The target is a DUF7302 family protein from Alcaligenaceae.

Target sequence: MQIKTLWGFEDDSRKLGTDESRVRAGVTFTDVDPKYGHELISKGLAEEVKEAPKAAPKTTKPAAPTETK

Starting antibody Fv, numbered sequentially along each chain: VH: QVQLKESGPGLVAPSQSLSITCTVSGFSLKYAIISWIRQPPGKGLEWLGVIEITGDAYYNSAFLSRLSISKDNSKSQVFLKMNSLQTDDTAIYYCVRLDKLKLDVWGAGTTVTVSS VL: DVLMTQTPLSLPVSLGDQASISCRSSQSLLTSSGDNRLEWYLQKPGQSPQLLIYKASNRFSGVPDRFSGSGSGTDFTLKINRVEAEDLGLYYCFQILDYLGTFGGGTKLEIK

Folding the sequences together gives this model.
């Protein structure tokens, strides 16, 4: 499954396939194990990315968080 | 059982800095997301910012230059610091838990009055 | 920034009336997961705010079924069926789509 992270967290299990345990907010991961992906969603740490039928798509890129200190 | 308690200075002079401590109990701050919200007298709720699990903070753009949020997981405390106070910074200040994308538990709030 | 516009600012009612509060966002709150990320809060006089509705239409635990939320995308409505005295206070819609939260301006539900 495909997910987008909503918050930063420590992925100590390394199940997202990154070199580091720290996961940043606003990052899209593909080919995520559905069991793990749904666990993160249930905790409010991620959302599922689905292709949904909508009005004609606009060419906009979701902005990364810009108000970090 | 789950509680957040704000402790602030009460009265502060203009141009001074505000420091508020939020002490949490009944849950682990290490795995929590905490938001700060204020309410000026007779006005609506104003979202100030949030500190996430990793300790990174995100701020309302109107406050970005003078607002700082930090935490100490070992003390179960979240800190709000706001510089250059003016009289329109008079408000009730709340710390609030964001759990599963919901503002589910609110502190009782602490009143801060900015006056000479 | 996501702007949240609430109407009306003041809603005078008689007890037992139906009340309806509107919230509009400057951007769609419908996520790629199919959820509308819109919440409703009530602040009773002298109290901290409390959650009523999350994901636009789900009642939070302990919230009476006379409260219902509806809407999708940019347009949302909170309805109160048969207003009771304990329902009086300030109502807010809220979003936190991308770490940066925004409240609506508020609606005061009060007796005529």
């Amino acid at each position: 499954m495909q997910i987008k992270t909503l918050w930063g967290f420590e992925d100590d299990s390394r199940k997202l396939g990154t070199d580091e345990s720290r996961v940043r907010a606003g990052v899209t991961f593909t080919d995520v194990d559905p069991k793990y992906g749904h666990e993160l969603i249930s905790k409010g740490l991620a959302e599922e990315v689905k292709e949904a039928p909508k009005a004609a798509p606009k060419t906009t890129k979701p902005a990364a968080p810009t108000e970090t200190k | 059982q789950v509680q957040l308690k704000e402790s602030g200075p009460g009265l502060v002079a203009p141009s001074q800095s505000l420091s508020i401590t939020c002490t949490v109990s009944g849950f682990s701050l290490k795995y929590a997301i905490i938001s700060w919200i204020r309410q000026p007298p007779g006005k609506g709720l104003e979202w100030l910012g949030v500190i996430e699990i990793t300790g990174d903070a995100y701020y309302n753009s109107a406050f970005l230059s003078r607002l700082s949020i930090s935490k100490d997981n070992s003390k179960s405390q979240v800190f709000l610091k706001m510089n250059s106070l003016q009289t329109d910074d008079t408000a009730i200040y709340y710390c609030v838990r964001l759990d599963k994308l919901k503002l589910d538990v609110w502190g009782a709030g602490t009143t801060v009055t900015v006056s000479s | 920034d996501v702007l949240m516009t609430q109407t009306p600012l003041s809603l005078p009612v008689s007890l037992g009336d139906q009340a309806s509060i509107s919230c509009r966002s400057s951007q769609s709150l419908l996520t790629s997961s199919g959820d509308n990320r819109l919440e409703w809060y009530l602040q009773k006089p002298g109290q901290s705010p409390q959650l009523l509705i999350y994901k636009a239409s789900n009642r939070f635990s302990g919230v009476p079924d006379r409260f219902s939320g509806s809407g999708s995308g940019t347009d949302f409505t909170l309805k109160i069926n048969r207003v009771e005295a304990e329902d009086l206070g300030l109502y807010y819609c809220f979003q936190i789509l991308d770490y940066l939260g925004t409240f609506g301006g508020g609606t005061k539900l009060e007796i005529k």

All structures and binding effects described here are computed predictions, not laboratory measurements.

## Heavy 53 and light 99

What do heavy I53L in CDR-H2 and light Y99Q in CDR-L3 do for the starting antibody, our first reference, which has no reliable pose?

They are expected to help greatly, and this design becomes the reference. Light Q99 hydrogen-bonds to the target's L6 backbone and packs against W7 and A25, while heavy L53 only grazes G8, F9 and L45. The glutamine plausibly matters more, though neither replacement is tested alone.

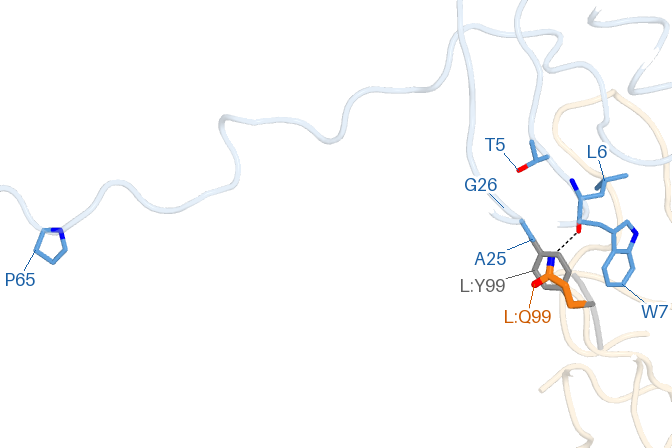
Light Y99Q near target L6, W7 and A25, with the old side chain gray, the new one orange and target residues blue. These views use one predicted model apiece and draw its polar contacts as dashes; the text follows the consensus of the predictions, so the two can differ.

## Heavy 33 and 58

Heavy I33 and Y58 both rest against target W7. How do I33F and Y58E fare?

The design scores far below the reference, with no dependable pose. A bulkier ring may crowd the tryptophan, or a charged glutamate may cover it poorly.

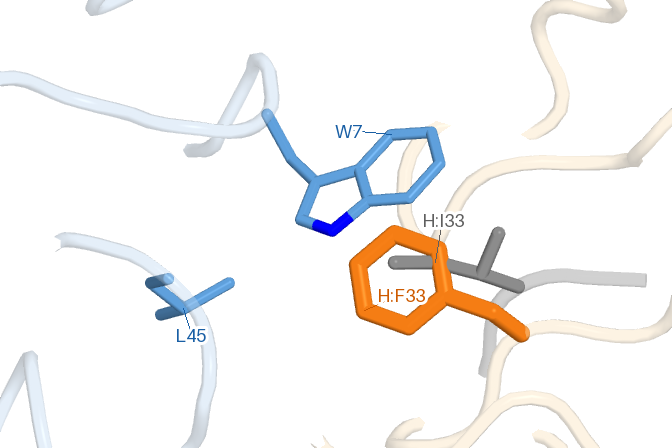
Heavy I33F beside target W7 and L45.

## Heavy 54 and CDR-L1

Heavy T54 touches target G8, F9 and R22. Light S33 bonds backbone to backbone with target E48, light R37 pairs with E47, and light G34 has no steady contact. What follows from heavy T54V with light S33N, G34D and R37K?

Predicted binding is about unchanged, and the reference stays. The pose shifts, but heavy V54 still covers target G8 and F9, light N33 bonds to the E48 backbone, and light K37 keeps the salt bridge. Similar chemistry probably does similar work.

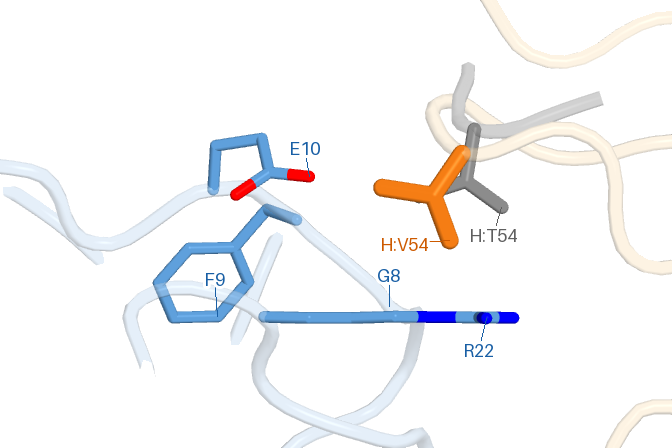
Heavy T54V with target G8, F9, E10 and R22.

## CDR-H2 and both third loops

What about heavy L53I, T54I and D99Y with light L97I? Heavy L53 brushes target G8, F9 and L45, heavy T54 meets G8, F9 and R22, and the other two lack steady contacts.

These replacements are expected to enhance affinity, and all enter the reference. Heavy I53 packs on target F9, and heavy I54 extends its reach to E10 and R24. Heavy D56 gains a salt bridge to R24, and heavy L101 meets G44. Fuller coverage of the target's G8 loop may explain the gain, since heavy Y99 and light I97 make no lasting contact.

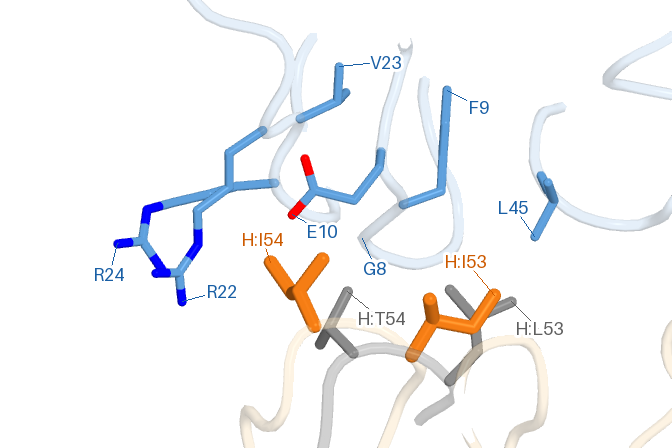
Heavy T54I and L53I among target G8, F9, E10, R22 and R24.

## Heavy 50 and light 99

Heavy V50 and light Q99 both touch target W7, and the glutamine also engages A25 and the L6 backbone. What happens with heavy V50Y and light Q99K?

The result is a far poorer predicted binder without a reliable pose. Tyrosine may be too large beside W7, and lysine may bring charge where a neutral amide fits.

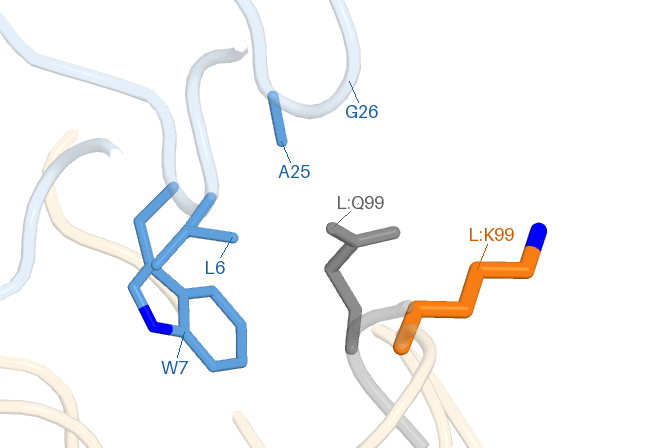
Light Q99K overlaid on the earlier pose, near target L6, W7 and A25.

## Heavy 54 and 56, light 33 and 99

How do heavy I54D and D56Y fare with light S33Y and Q99Y? The old residues, in order, cover the target's G8 loop, pair with R24, bond to E48 and K50, and bond to L6.

They are expected to hurt severely, and no credible pose emerges. Any could be responsible: heavy D54 puts a negative charge near target E10, heavy Y56 cannot form a salt bridge, and both light replacements add bulk.

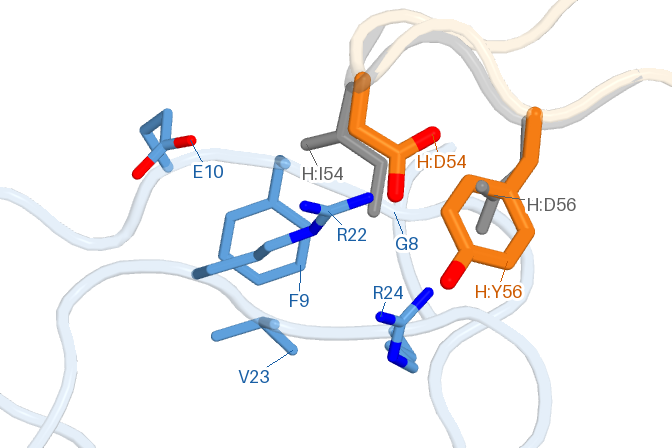
Heavy I54D and D56Y overlaid on the earlier pose, near target F9, E10, R22 and R24.

## Heavy 32 and light 32, 96 and 97

Light S32 hydrogen-bonds to target E47 and light I96 touches W7, while heavy A32 and light I97 have no steady partner. What comes of heavy A32G with light S32I, I96N and I97L?

This design scores below the reference. Light I32 packs on target K4, E47 and V49, but light N96 leaves W7. Light D98 also loses its salt bridge to K4, and light S33 its backbone bond to E48. Losing nonpolar cover on W7 is one possible cause.

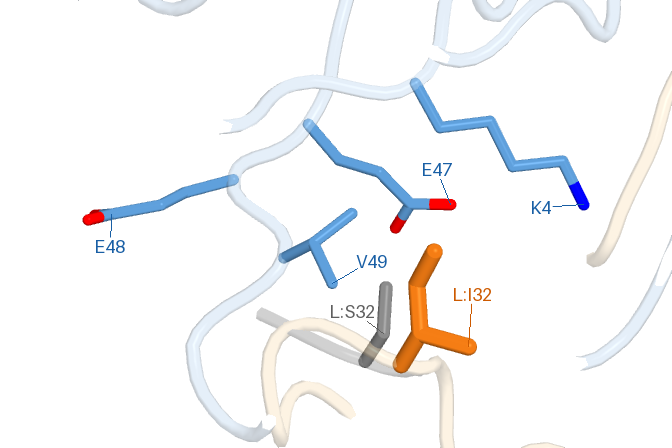
Light S32I beside target K4, E47 and V49.

## Heavy 52 and 55

Heavy E52 hydrogen-bonds to the target's G8 backbone, and heavy G55 has no stable contact. What do E52D and G55A change?

The pair gives a better predicted binder, which becomes the reference. Heavy D52 keeps the bond and packs against target W7 and G8, while light S32 switches from E47 to the E48 backbone. The shorter acid may fit more snugly, or heavy A55, still without contacts, may stiffen its loop.

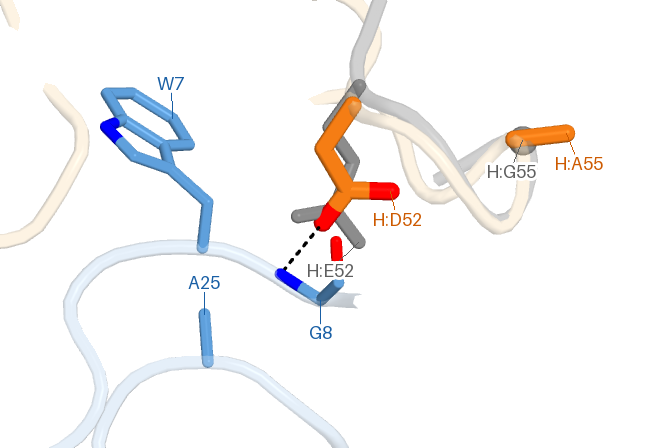
Heavy E52D and G55A near target W7, G8 and A25.

## Light 32 and 98

Light S32 bonds to the target's E48 backbone, and light D98 pairs with K4. What is the effect of S32I and D98N?

The design scores level with the reference, which stays. Light N98 only skims target K4, but light I32 packs on E47 and V49, and light T31 and S33 bond to E47. These gains may offset the lost salt bridge.

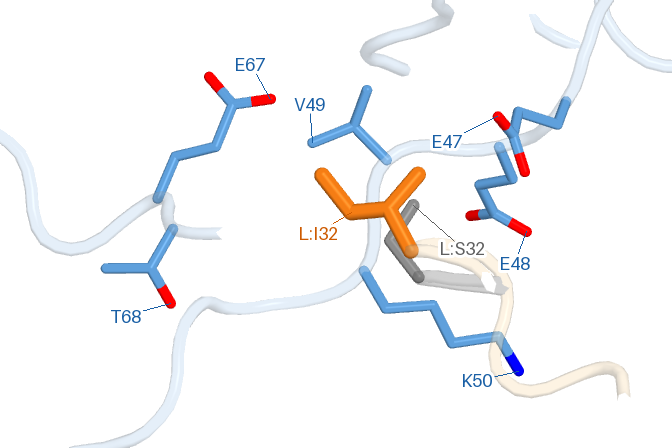
Light S32I beside target E47, E48 and V49.

## Light 32 and 96

What if light S32I, at the E48 backbone contact, comes with light I96L, where isoleucine touches target W7?

Expected affinity holds steady, so neither is kept. Light I32 lies against target K4, E47 and V49, and light L96 still covers W7. Compared with the earlier asparagine, this suggests that light 96 prefers a nonpolar side chain.

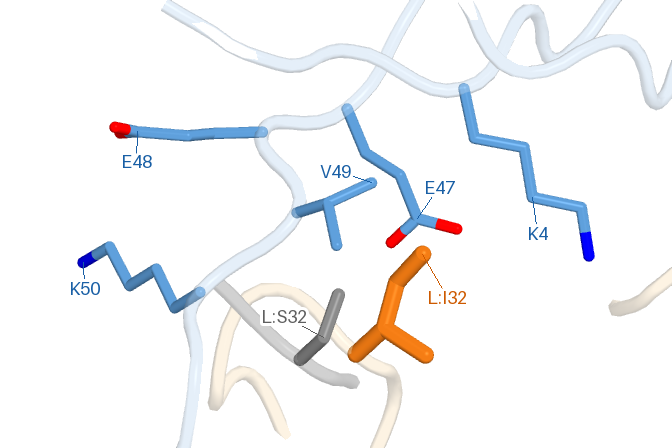
Light S32I with target K4, E47 and V49.

## Heavy 54 and 98

Heavy I54 spans target G8, F9, E10, R22 and R24, and heavy L98 touches W7. How do I54F and L98I compare?

They are expected to reduce affinity sharply. Heavy I98 still touches W7, but heavy F54 retains only G8 and R22. Heavy D56 loses R24, and heavy K100 and L101 rearrange their contacts. The ring may fit this loop poorly, although L98I could contribute.

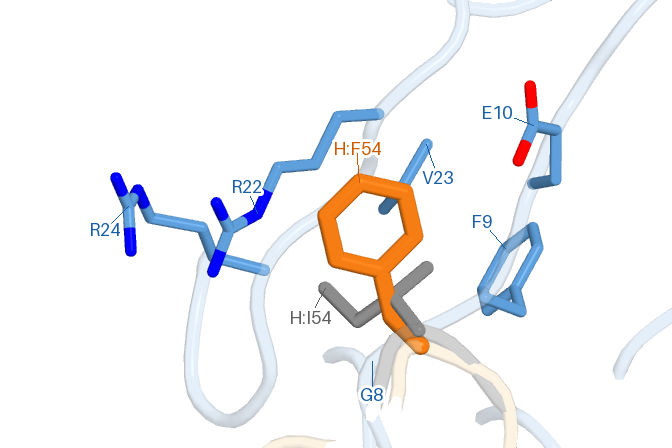
Heavy I54F among target G8, F9, R22 and R24.

## Heavy 53 and 101

What do heavy I53F and L101H do, given that the isoleucine meets target F9 and the leucine meets L6 and G44?

The design falls far below the reference in predicted binding. Heavy F53 touches both F9 and L45, while heavy H101 keeps only G44. Lost hydrophobic contact with L6 may matter, but these modest changes do not fully explain the drop.

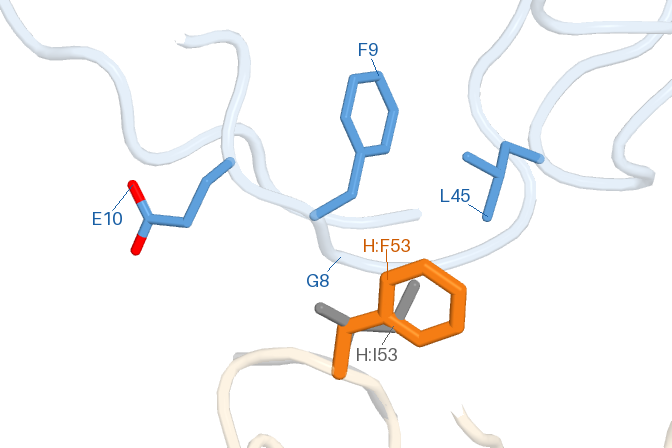
Heavy I53F near target F9 and L45.

## Light 32 and 33

Light S32 and S33 both bond to the target's E48 backbone. What happens with S32I and S33A?

They are expected to make little difference, and the reference stands. Both new residues pack on target E47, light I32 also reaches V49, and light T31 bonds to E47. This edge seems to accept packing in place of hydrogen bonds.

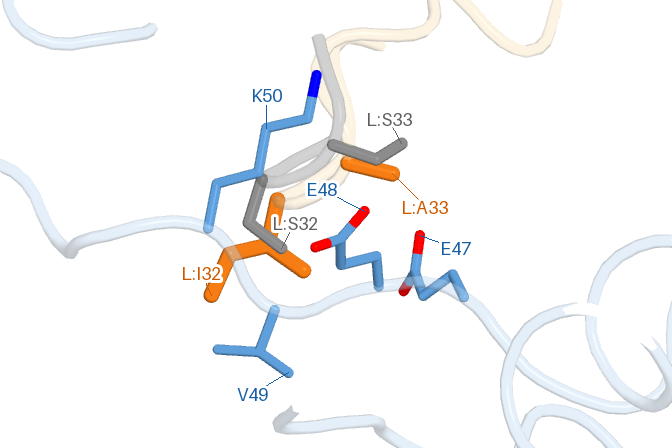
Light S32I and S33A near target E47, E48 and V49, with the old binder overlaid on the new pose.

## Heavy 54 and light 99

Heavy I54 covers the target's G8 loop and R24, while light Q99 engages L6, W7 and A25. How do heavy I54N and light Q99H fare?

Together they are expected to hurt badly. Heavy N54 bonds to the target's F9 and V23 backbones, but heavy D56 loses R24, and light H99 keeps only W7. The new bonds apparently cannot repay the lost packing, salt bridge and L6 bond.

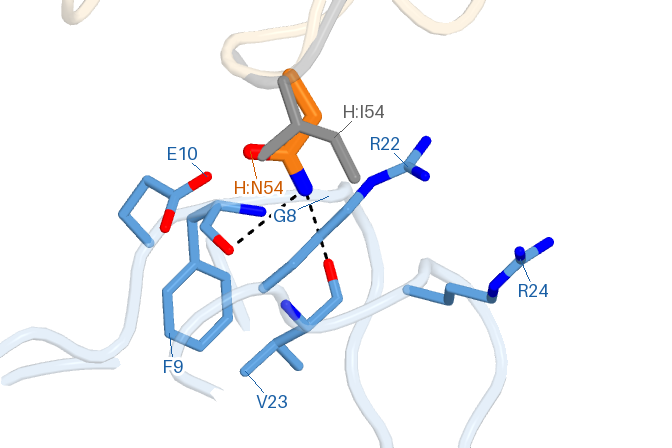
Heavy I54N among target G8, F9 and V23.

## Heavy 52 and 100

What follows from heavy D52S and K100L, where the aspartate holds target W7 and G8 and the lysine lies against K43?

This is a much poorer predicted binder. The pose moves, heavy S52 scarcely reaches W7, and heavy I54 loses R24. Since heavy L100 still packs on K43, the missing bond to the G8 backbone is the likelier cause.

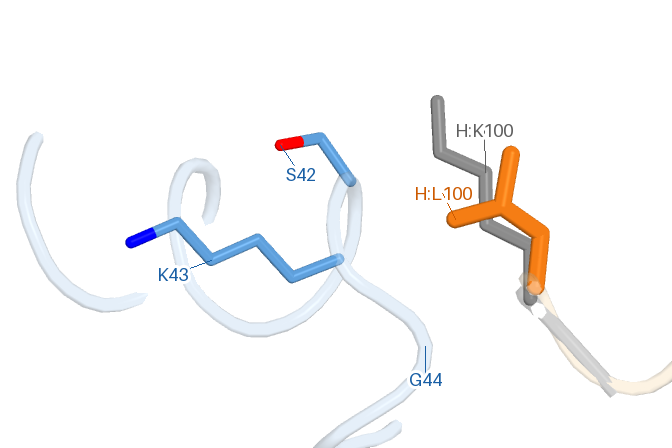
Heavy K100L near target S42, K43 and G44, with the old binder overlaid on the new pose.

## Heavy 52 and light 99

Heavy D52 bonds to the target's G8 backbone, and light Q99 to that of L6. What do heavy D52E and light Q99Y, both starting residues, do here?

The design scores far below the reference. Heavy E52 keeps its bond but packs only on W7. Light Y99 bonds to target G26 instead of L6, and light D98 loses K4. Because earlier references tolerate heavy E52, the tyrosine is the stronger suspect.

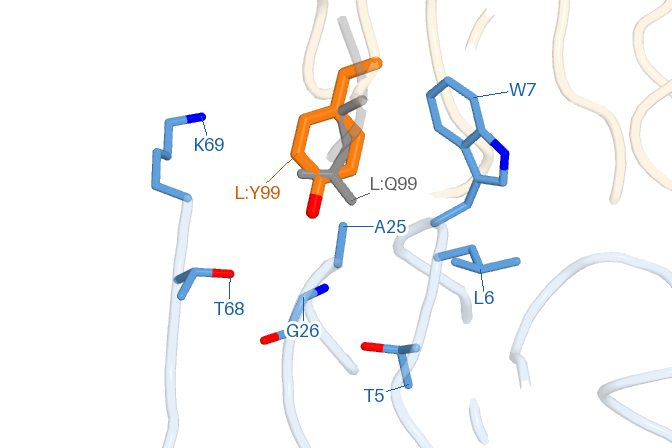
Light Q99Y among target L6, W7, A25 and G26.

## What the target wants

The best predicted binder is the reference reached with heavy E52D and G55A. It also carries heavy T54I and D99Y and light L97I and Y99Q, and scores far above the start.

Its sequence: VH: QVQLKESGPGLVAPSQSLSITCTVSGFSLKYAIISWIRQPPGKGLEWLGVIDIIADAYYNSAFLSRLSISKDNSKSQVFLKMNSLQTDDTAIYYCVRLYKLKLDVWGAGTTVTVSS VL: DVLMTQTPLSLPVSLGDQASISCRSSQSLLTSSGDNRLEWYLQKPGQSPQLLIYKASNRFSGVPDRFSGSGSGTDFTLKINRVEAEDLGLYYCFQIIDQLGTFGGGTKLEIK

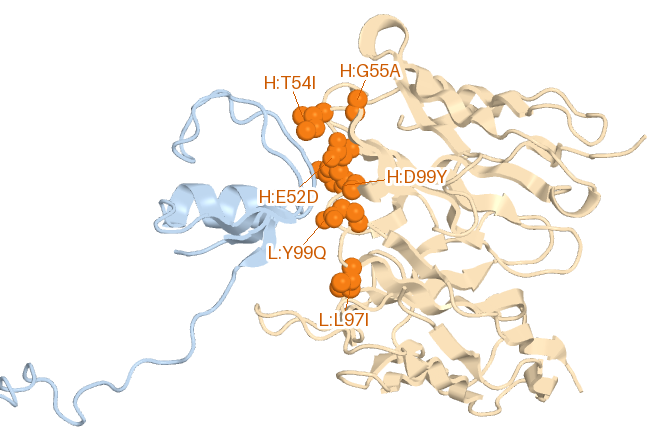
The final complex, with the target pale blue, the binder pale orange and side chains that differ from the start as orange spheres.

The predictions favor surrounding target W7 with nonpolar side chains: heavy I33, V50, Y58 and L98, and isoleucine or leucine at light 96. Beside it, they favor backbone hydrogen bonds from light Q99 to target L6 and from an acid at heavy 52, preferably aspartate, to G8.

They also favor branched aliphatic residues at heavy 53 and 54 over the G8 loop, and heavy L101 against target L6. Complementary charges line the rim, with heavy D56 facing target R22 and R24 and light R37 facing E47. Light 32 and 33, and the light D98 bridge to K4, appear more forgiving.

Designs fare poorly in the predictions when they add aromatic bulk at heavy 33, 50, 53 or 54, put aspartate or asparagine at heavy 54, or replace light Q99. Each of these changes comes with other replacements, so its individual cost remains an inference.